Reading a nanobody interface on a nuclease-like domain, swap by swap

The target is the Phage-Barnase-EndoU-ColicinE5/D-RelE-like nuclease domain-containing protein from Candidatus Magasanikbacteria, and the binder is a nanobody, with both chains numbered sequentially.
Target sequence: MKILGVGSFGVIYSGLTEQAAIDFLITKRHGEKKAAFVRFEIGKIDLVWGEQGTSIKEGHGLVHILEKHPEIISELAKIIIEGVVYKQGNDRLLIVKNVGEDKNQVAAVRLDWNGNEKTWLVSAFNEP
Starting nanobody, the first parent sequence: DVQLVESGGGLVQPGGSLRLSCAASGRTYDIVAFGWFRQAPGKAREFVVAIANDGTTYDAVSLEGRFTISRDNAKNTVYLQINSLRPEDTAVYYCASATRSYRIVNTMENLYRYWGQGTLVTVSS

Predicted complex (target, then binder):
């Protein structure tokens, strides 16, 4: 594991990928993990610890996923690797893994943050 | 109690463009999203694009942005603009409407209750 610098959510890490990168960042509870995943359709996908939501603002990042949808964490890498990629509007991608009749596992990736190009995992959930 | 009628299909050359229309009638006030799906011979029906009531669009990234959905709420009509047509785009194209509110994912065909008859697009020289 290498330290690359400091970003919007703390220390920027590299070295681990996929589920190991997810588990590492959950252990750290801060920071970012560059290039945790690579998809041909998307390029590199980063992980961020993120921000918890409030009564008036939706959270994002691994902290948000842990708070709202903790059961999906163990499947998160598979969703990102195996899911079908859709564009939602101009600033989001949805990676969707169908796991049953009407049931999807979804990972949401943001394509910008405050006007800067980013490719961050911001949420994941079951639907329904 | 929603009727969807597609039009605009036909034979086109590779590299061309085509605009499909889908006119909705009946109890259209319940519609929360429109989608376009397609089914090539011998293949499963697949998602192409959708538009929700708030204007948010959903695109299949594998189709490389060549398919654009738009709608005219005054006419209860949605359109599919297909550009840079390729032989693999040959399929029956279906318009569909959903009445269940799914805020995040409108790409599953099981969410769409009403379906048109389909319109055939054939791409060959």
């Amino acid at each position: 594991m290498k330290i690359l610098g400091v970003g919007s959510f703390g220390v920027i890490y590299s070295g681990l990928t996929e589920q190991a990168a997810i588990d590492f960042l959950i252990t750290k509870r801060h920071g970012e993990k560059k290039a945790a995943f690579v998809r041909f359709e998307i390029g590199k996908i980063d992980l961020v610890w993120g921000e918890q939501g409030t009564s008036i603002k939706e959270g994002h990042g691994l902290v948000h996923i842990l708070e709202k949808h903790p059961e999906i964490i163990s499947e998160l890498a598979k969703i990102i690797i195996e899911g079908v990629v859709y564009k939602q509007g101009n600033d989001r991608l949805l990676i969707v893994k169908n796991v049953g009749e009407d049931k999807n596992q979804v990972a949401a990736v943001r394509l910008d943050w405050n006007g800067n190009e980013k490719t961050w995992l911001v949420s994941a959930f079951n639907e329904p | 109690d929603v009727q969807l009628v597609e039009s605009g299909g036909g034979l086109v050359q590779p590299g061309g463009s085509l605009r499909l229309s889908c006119a909705a009638s009946g109890r259209t006030y319940d519609i929360v999203a429109f989608g376009w799906f397609r089914q090539a011979p011998g293949k499963a029906r697949e998602f192409v694009v959708a538009i929700a009531n708030d204007g948010t669009t959903y695109d299949a990234v594998s189709l490389e942005g060549r398919f654009t959905i738009s709608r005219d709420n005054a006419k209860n009509t949605v359109y599919l603009q297909i550009n840079s047509l390729r032989p693999e785009d040959t399929a029956v194209y279906y318009c569909a409407s959903a009445t269940r509110s799914y805020r995040i994912v409108n790409t599953m065909e099981n969410l769409y209750r009403y379906w048109g008859q389909g319109t055939l697009v054939t791409v060959s020289s």
The structures and binding outcomes here are all computed with a model, and none has been measured. A variant replaces the parent sequence only when it is predicted to bind better.

The first variant swaps threonine 107 to serine. Thr107 sits in the binder's CDR3 and rests against the target's Tyr86. Next to the parent sequence, the serine 107 variant is predicted to bind the target far worse. The model does not settle on a placement for Ser107, so its contacts cannot be read. Serine lacks threonine's methyl group, and a likely reason is that it offers Tyr86 too little to pack against.

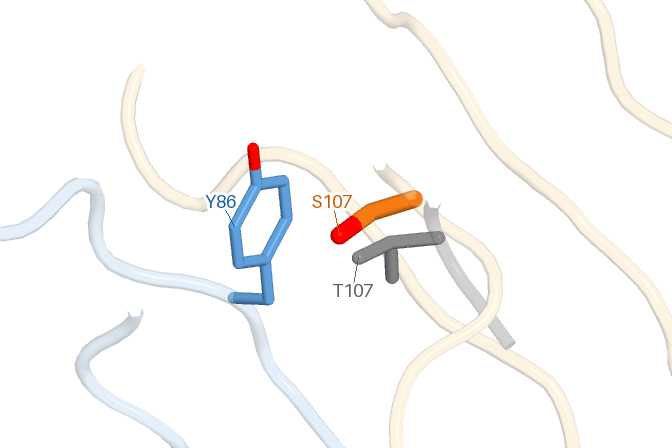
Threonine 107 to serine, with the old side chain in gray, the new one in orange and the target's Tyr86 in blue. Here and below, any dashes link polar atoms that lie close in one sampled model; the discussion ignores those that don't recur across predictions.

The next swap is threonine 56 to histidine, in CDR2. Thr56 makes only slight contact with the target's Gln88 and Gly89. Under threonine 56 to histidine, predicted affinity for the target goes down sharply. The new side chain has no reliable placement, so the contacts do not explain the drop. Histidine is much bulkier than threonine, and crowding is one possibility.

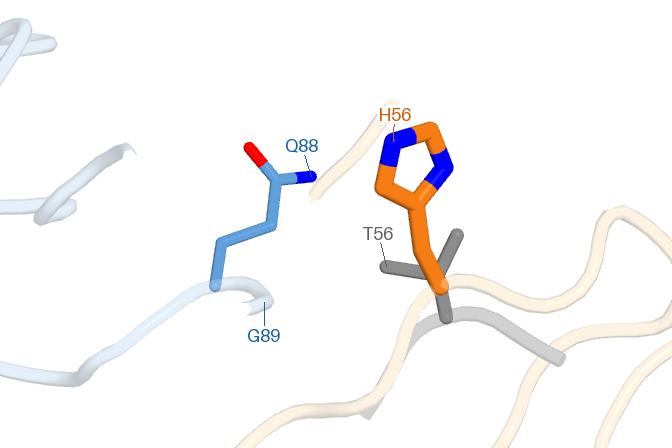
Threonine 56 to histidine, near the target's Gln88 and Gly89.

Position 107 comes up again, this time as threonine 107 to valine. The parent sequence still has Thr107 against the target's Tyr86. The valine 107 variant is expected to gain affinity for the target. Val107 keeps the packing on Tyr86, while the binder's Asn110 gives up its hydrogen bond to the target's Asp102. Valine is about the size of threonine but has a methyl in place of the hydroxyl, which probably suits an aromatic neighbor better. Val107 enters the parent sequence.

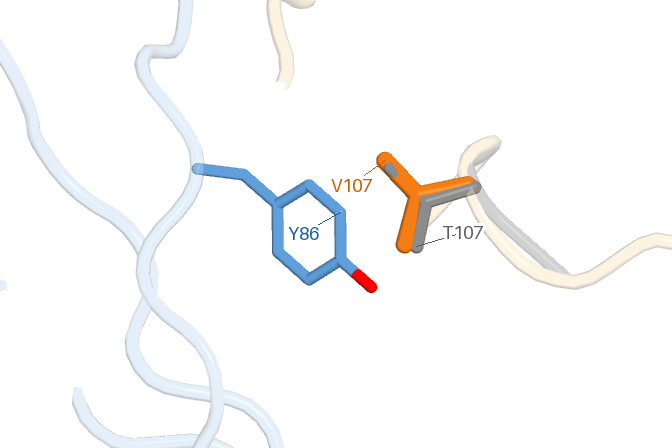
Threonine 107 to valine, against the target's Tyr86.

Asparagine 110 to histidine follows, further along CDR3. In the parent sequence, the side chain of Asn110 hydrogen-bonds to the backbone of the target's Glu101. Next to the parent sequence, the histidine 110 variant is predicted to bind the target about equally well. His110 loses that bond and packs on the target's Asp102 instead, and the binder's Met108 drops its contact with the target's Asn98. The exchange seems to come out roughly even, and Asn110 stays.

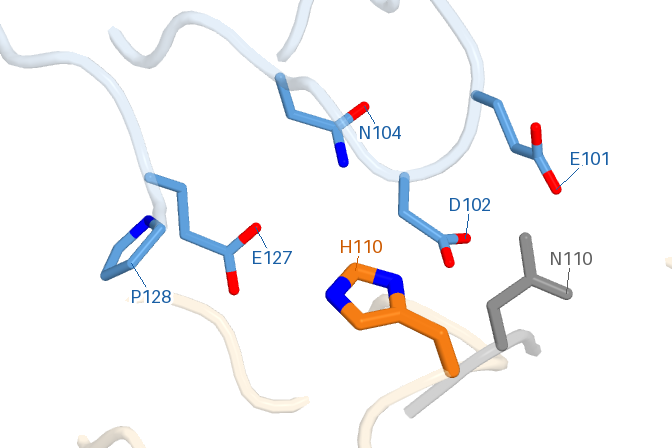
Asparagine 110 to histidine, near the target's Glu101, Asp102, Asn104, Glu127 and Pro128.

Four CDR3 swaps arrive together: arginine 103 to asparagine, valine 105 to proline, valine 107 to isoleucine and asparagine 110 to isoleucine. Arg103 packs on the target's Glu127 and bonds to it through its backbone. Val105 also has a backbone bond to Glu127 and packs on it and Val106. Val107 covers Tyr86, and Asn110 holds the backbone of Glu101. Under this combination, predicted affinity for the target goes down. Both backbone bonds to Glu127 disappear, as does the bond to Glu101. Ile107 adds packing on the target's Val96, and Ile110 packs on Asp102. The lost hydrogen bonds probably outweigh the added greasy surface, but the swaps cannot be judged separately.

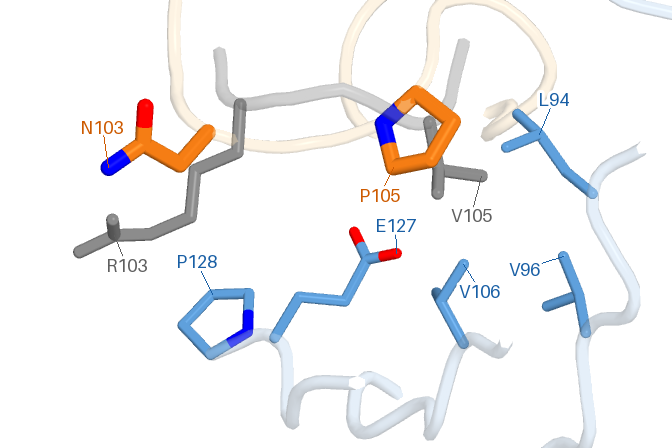
Valine 105 to proline and arginine 103 to asparagine, near the target's Leu94, Val96, Val106, Glu127 and Pro128.

Another group of four combines aspartate 59 to serine in CDR2 with serine 101 to arginine, arginine 103 to serine and asparagine 110 to histidine in CDR3. Asp59 pairs backbone to backbone with the target's Lys87, and Ser101 has no steady contact. Arg103 and Asn110 hold Glu127 and the backbone of Glu101, as before. The variant with all four swaps is expected to gain affinity for the target. Ser59 keeps the backbone pairing, Arg101 still touches nothing steadily, and Ser103 lets go of Glu127. His110 now packs on Asp102 and hydrogen-bonds to Glu127. Histidine can carry positive charge, which would suit these acidic residues, yet the same swap alone made little difference, so the gain belongs to the group. All four swaps enter the parent sequence.

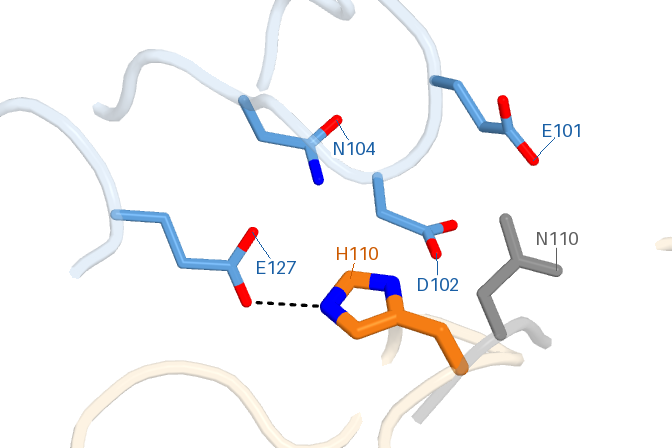
Asparagine 110 to histidine, near the target's Glu101, Asp102, Asn104 and Glu127.

Now valine 107 is swapped to tyrosine, where the parent sequence has Val107 packed on the target's Tyr86. Next to the parent sequence, the tyrosine 107 variant is predicted to bind the target far worse. Tyr107 finds no steady contact, and the binder's Ala60 and His110 lose theirs as well. Tyrosine is probably too large for this spot, disturbing its neighbors as well as its own packing.

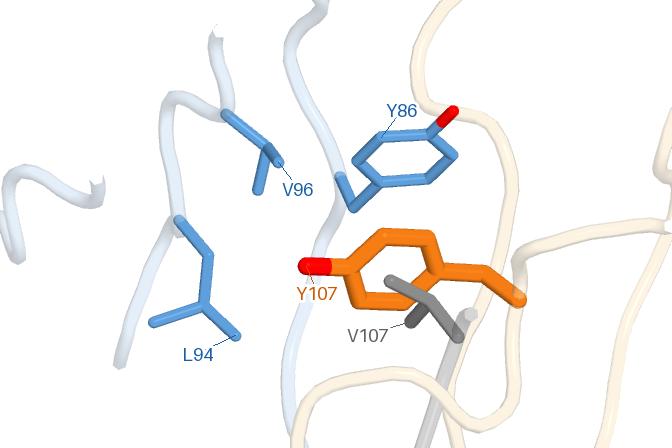
Valine 107 to tyrosine, near the target's Tyr86, Leu94 and Val96.

In CDR2, tyrosine 58 is swapped to arginine. Tyr58 hydrogen-bonds to the target's Gln88 and packs on Gln88 and Leu94. Under tyrosine 58 to arginine, predicted affinity for the target falls steeply. The model gives Arg58 no dependable position. A charged, flexible side chain is likely a poor substitute for an aromatic ring beside greasy Leu94.

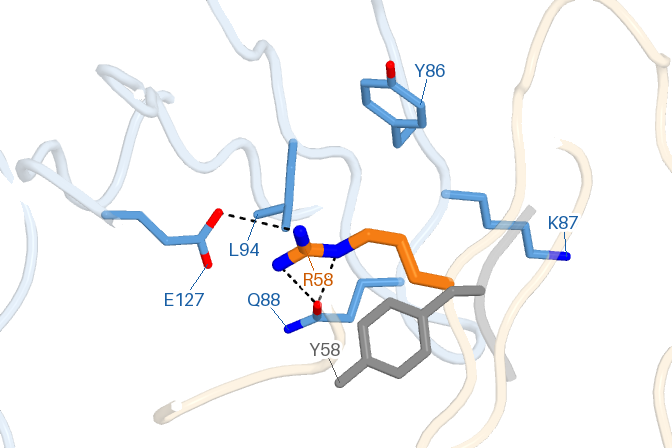
Tyrosine 58 to arginine, near the target's Tyr86, Lys87, Gln88, Leu94 and Glu127.

The next variant carries arginine 100 to glycine, isoleucine 104 to glutamate, asparagine 106 to phenylalanine and methionine 108 to leucine, all in CDR3. Arg100 and Asn106 have no steady target contact. Ile104 packs on the target's Phe125 and Glu127, and Met108 on Tyr86, Val96 and Asn104. The variant with these four swaps is expected to gain affinity for the target. Glu104 hydrogen-bonds to Gln88 through both its backbone and its side chain, while Leu108 packs on Asn104 and Glu127. Gly100 and Phe106 still touch nothing steadily. The new polar contacts with Gln88 may help, though no single swap can be credited. All four enter the parent sequence.

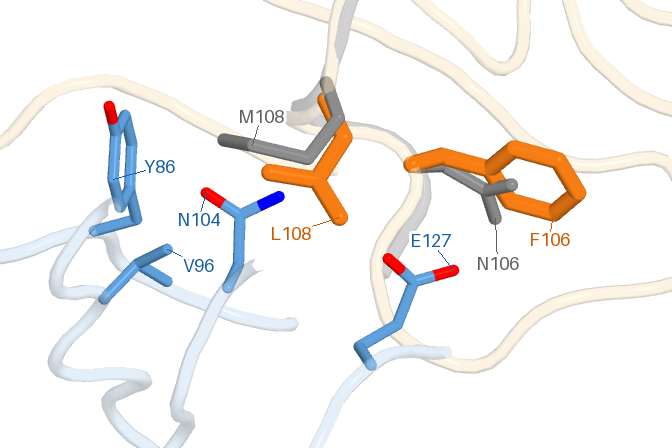
Methionine 108 to leucine and asparagine 106 to phenylalanine, near the target's Tyr86, Val96, Asn104 and Glu127.

Threonine 57 to leucine is a CDR2 swap at a residue that pairs backbone to backbone with the target's Gly89. Next to the parent sequence, the leucine 57 variant is predicted to bind the target about equally well. The backbone pairing survives, which probably explains why the change of side chain matters so little. Thr57 stays.

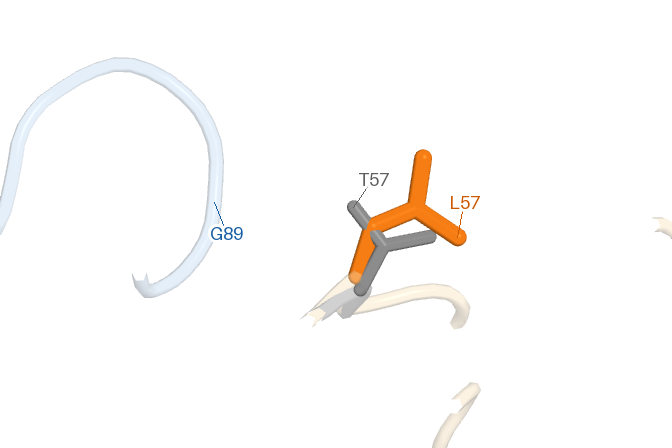
Threonine 57 to leucine, beside the target's Gly89.

Four swaps then span both loops: tyrosine 58 to asparagine, serine 59 to glutamate, glutamate 104 to serine and leucine 108 to tryptophan. Tyr58 and Glu104 both engage Gln88, Tyr58 also covers Leu94, Ser59 pairs with the backbone of Lys87, and Leu108 packs on Asn104 and Glu127. Under this combination, predicted affinity for the target goes down. Trp108 gains broad packing and a hydrogen bond to Asn104, and Glu59 keeps its pairing. Asn58, however, makes only weak contact, and Ser104 keeps just the backbone bond to Gln88. The weaker hold around Gln88 and Leu94 may outweigh what tryptophan adds.

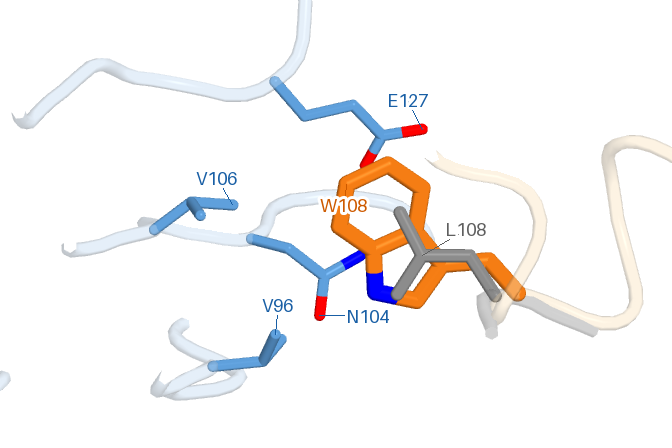
Leucine 108 to tryptophan, near the target's Val96, Asn104, Val106 and Glu127.

Position 56 returns with threonine 56 to tyrosine. Thr56 still only grazes the target's Gln88 and Gly89. The tyrosine 56 variant is expected to lose affinity for the target. Tyr56 grazes Gln88 alone, so the larger ring brings no real new contact, and its bulk may be a burden here.

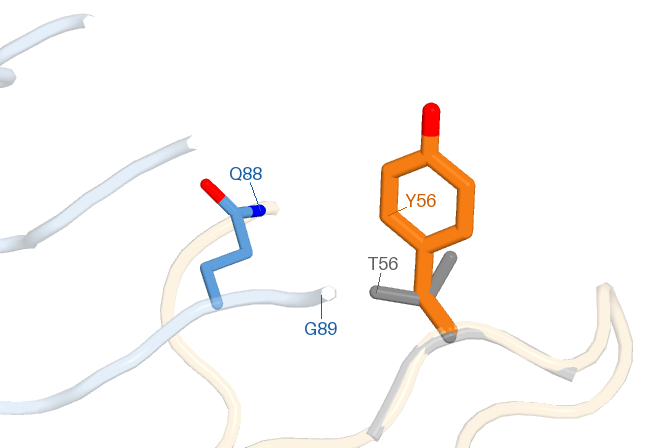
Threonine 56 to tyrosine, near the target's Gln88 and Gly89.

A more aromatic combination pairs tyrosine 58 to phenylalanine and serine 59 to phenylalanine with valine 107 to isoleucine and leucine 111 to phenylalanine. The first three positions contact Gln88 and Leu94, Lys87, and Tyr86 respectively, and Leu111 lightly touches Glu127. Next to the parent sequence, this variant is predicted to bind the target far worse. All four new side chains pack on the target, yet Glu104 loses both bonds to Gln88 and His110 leaves Asp102. Added greasy bulk may be displacing polar contacts, though the group hides which swap is responsible.

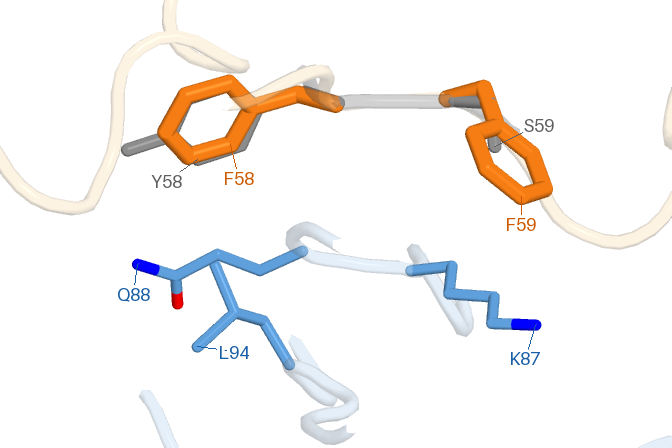
Tyrosine 58 to phenylalanine and serine 59 to phenylalanine, near the target's Lys87, Gln88 and Leu94.

Next come threonine 56 to valine, tyrosine 58 to arginine, valine 105 to threonine and leucine 108 to isoleucine. Thr56 and Tyr58 have the contacts already described, Val105 packs on the target's Val106 and Phe125, and Leu108 on Asn104 and Glu127. Under this combination, predicted affinity for the target drops steeply. Thr105 and Ile108 touch more residues than before, but Arg58 keeps only Gln88, and the side-chain bond from Glu104 to Gln88 is gone. Arginine 58 is a likely contributor, since it did as badly alone.

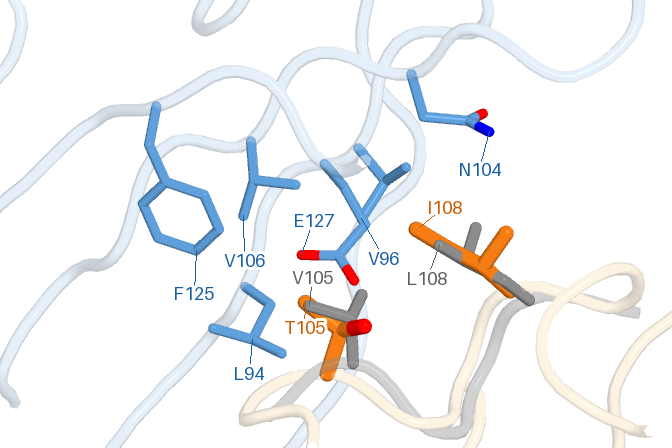
Valine 105 to threonine and leucine 108 to isoleucine, near the target's Leu94, Val96, Asn104, Val106, Phe125 and Glu127.

A CDR3 group follows: glutamate 104 to proline, valine 107 to threonine, leucine 108 to lysine and leucine 111 to phenylalanine. Glu104 bonds to Gln88, Val107 packs on Tyr86, Leu108 on Asn104 and Glu127, and Leu111 only brushes Glu127. The variant with these four swaps is expected to lose affinity for the target. Pro104 packs on Phe125 but makes neither bond to Gln88, Thr107 keeps Tyr86, Lys108 trades Glu127 for Val96, and Phe111 packs on Glu127. Losing the polar link to Gln88 may be part of the cost.

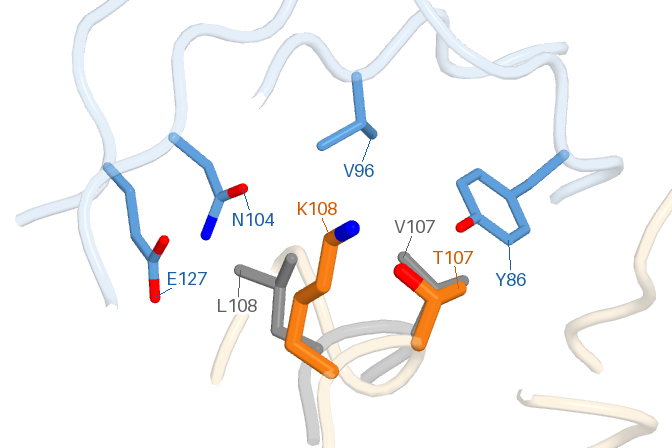
Leucine 108 to lysine and valine 107 to threonine, near the target's Tyr86, Val96, Asn104 and Glu127.

Tyrosine 58 to phenylalanine now stands alone, removing only the hydroxyl from a ring that bonds to Gln88 and packs on Gln88 and Leu94. Next to the parent sequence, the phenylalanine 58 variant is predicted to bind the target about equally well. Phe58 keeps the packing but not the hydrogen bond, and Glu104 loses its backbone bond to Gln88. The ring probably matters more than the hydroxyl. Tyr58 stays.

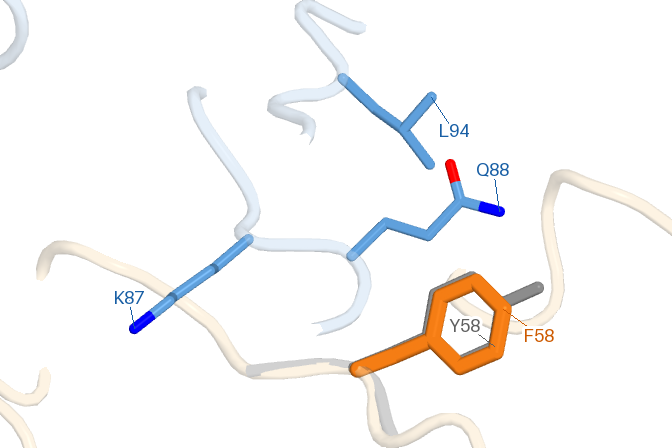
Tyrosine 58 to phenylalanine, near the target's Lys87, Gln88 and Leu94.

The last variant joins threonine 56 to leucine, tyrosine 58 to arginine and serine 59 to glycine in CDR2 with leucine 111 to phenylalanine in CDR3. The parent contacts at these positions are unchanged. Under this combination, predicted affinity for the target falls heavily. None of the four new residues has a trustworthy placement, so the contacts explain little, though arginine 58 again replaces the aromatic ring.

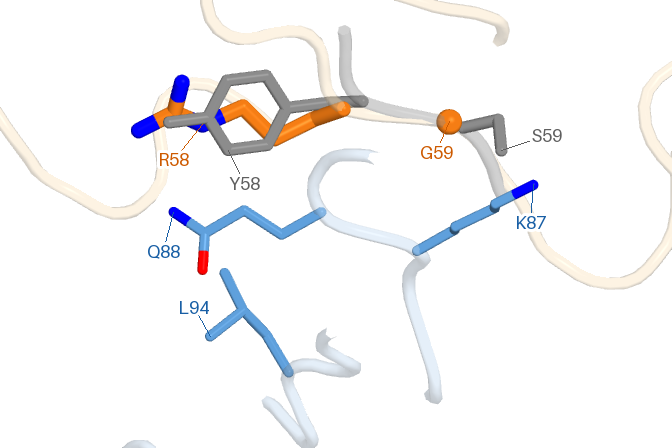
Tyrosine 58 to arginine and serine 59 to glycine, near the target's Lys87, Gln88 and Leu94.

The best design is therefore the parent sequence that has stood since the glutamate 104 group, and it is predicted to bind far better than the starting nanobody.
Final sequence: DVQLVESGGGLVQPGGSLRLSCAASGRTYDIVAFGWFRQAPGKAREFVVAIANDGTTYSAVSLEGRFTISRDNAKNTVYLQINSLRPEDTAVYYCASATGRYSEVFVLEHLYRYWGQGTLVTVSS

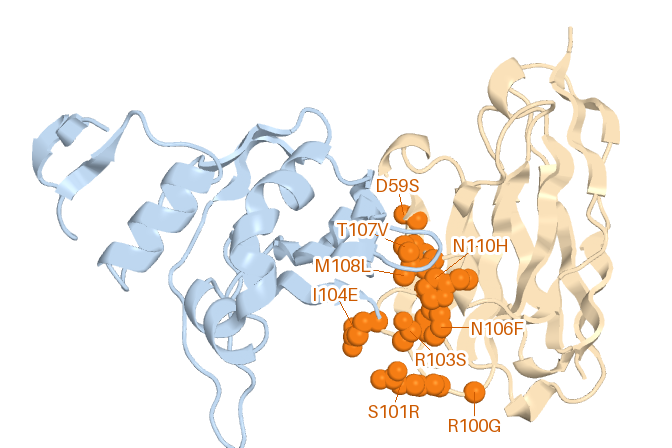
The whole final complex, with the target in pale blue, the binder in pale orange and the side chains that differ from the start as orange spheres.

For this target, the predictions favor a binder that lines CDR2 up along the strand around Lys87 and closes CDR3 over the neighboring surface. Position 58 wants an aromatic ring over Gln88 and Leu94: phenylalanine does about as well as tyrosine, while arginine fails alone and in both groups that include it. Positions 57 and 59 work mainly through their backbones. Leucine is tolerated at 57, and serine at 59 belongs to a favorable group, but bulkier residues at 59 appear only in losing groups. Position 56 is best left as threonine, since histidine and tyrosine both lose alone.

In CDR3, position 107 wants a small, branched, greasy side chain against Tyr86. Valine is predicted to beat threonine, serine is too slight and tyrosine too large, while isoleucine is seen only in losing groups. Glutamate at 104 seems useful for reaching Gln88, and leucine at 108 for packing on Asn104 and Glu127, but both arrived in a group and neither is proven alone. Histidine at 110 suits the acidic patch of Asp102 and Glu127, though by itself it is only neutral. The main things to avoid are charge in place of the ring at 58, bulk at 56 or 107, and extra greasy contact bought by giving up the hydrogen bonds to Gln88.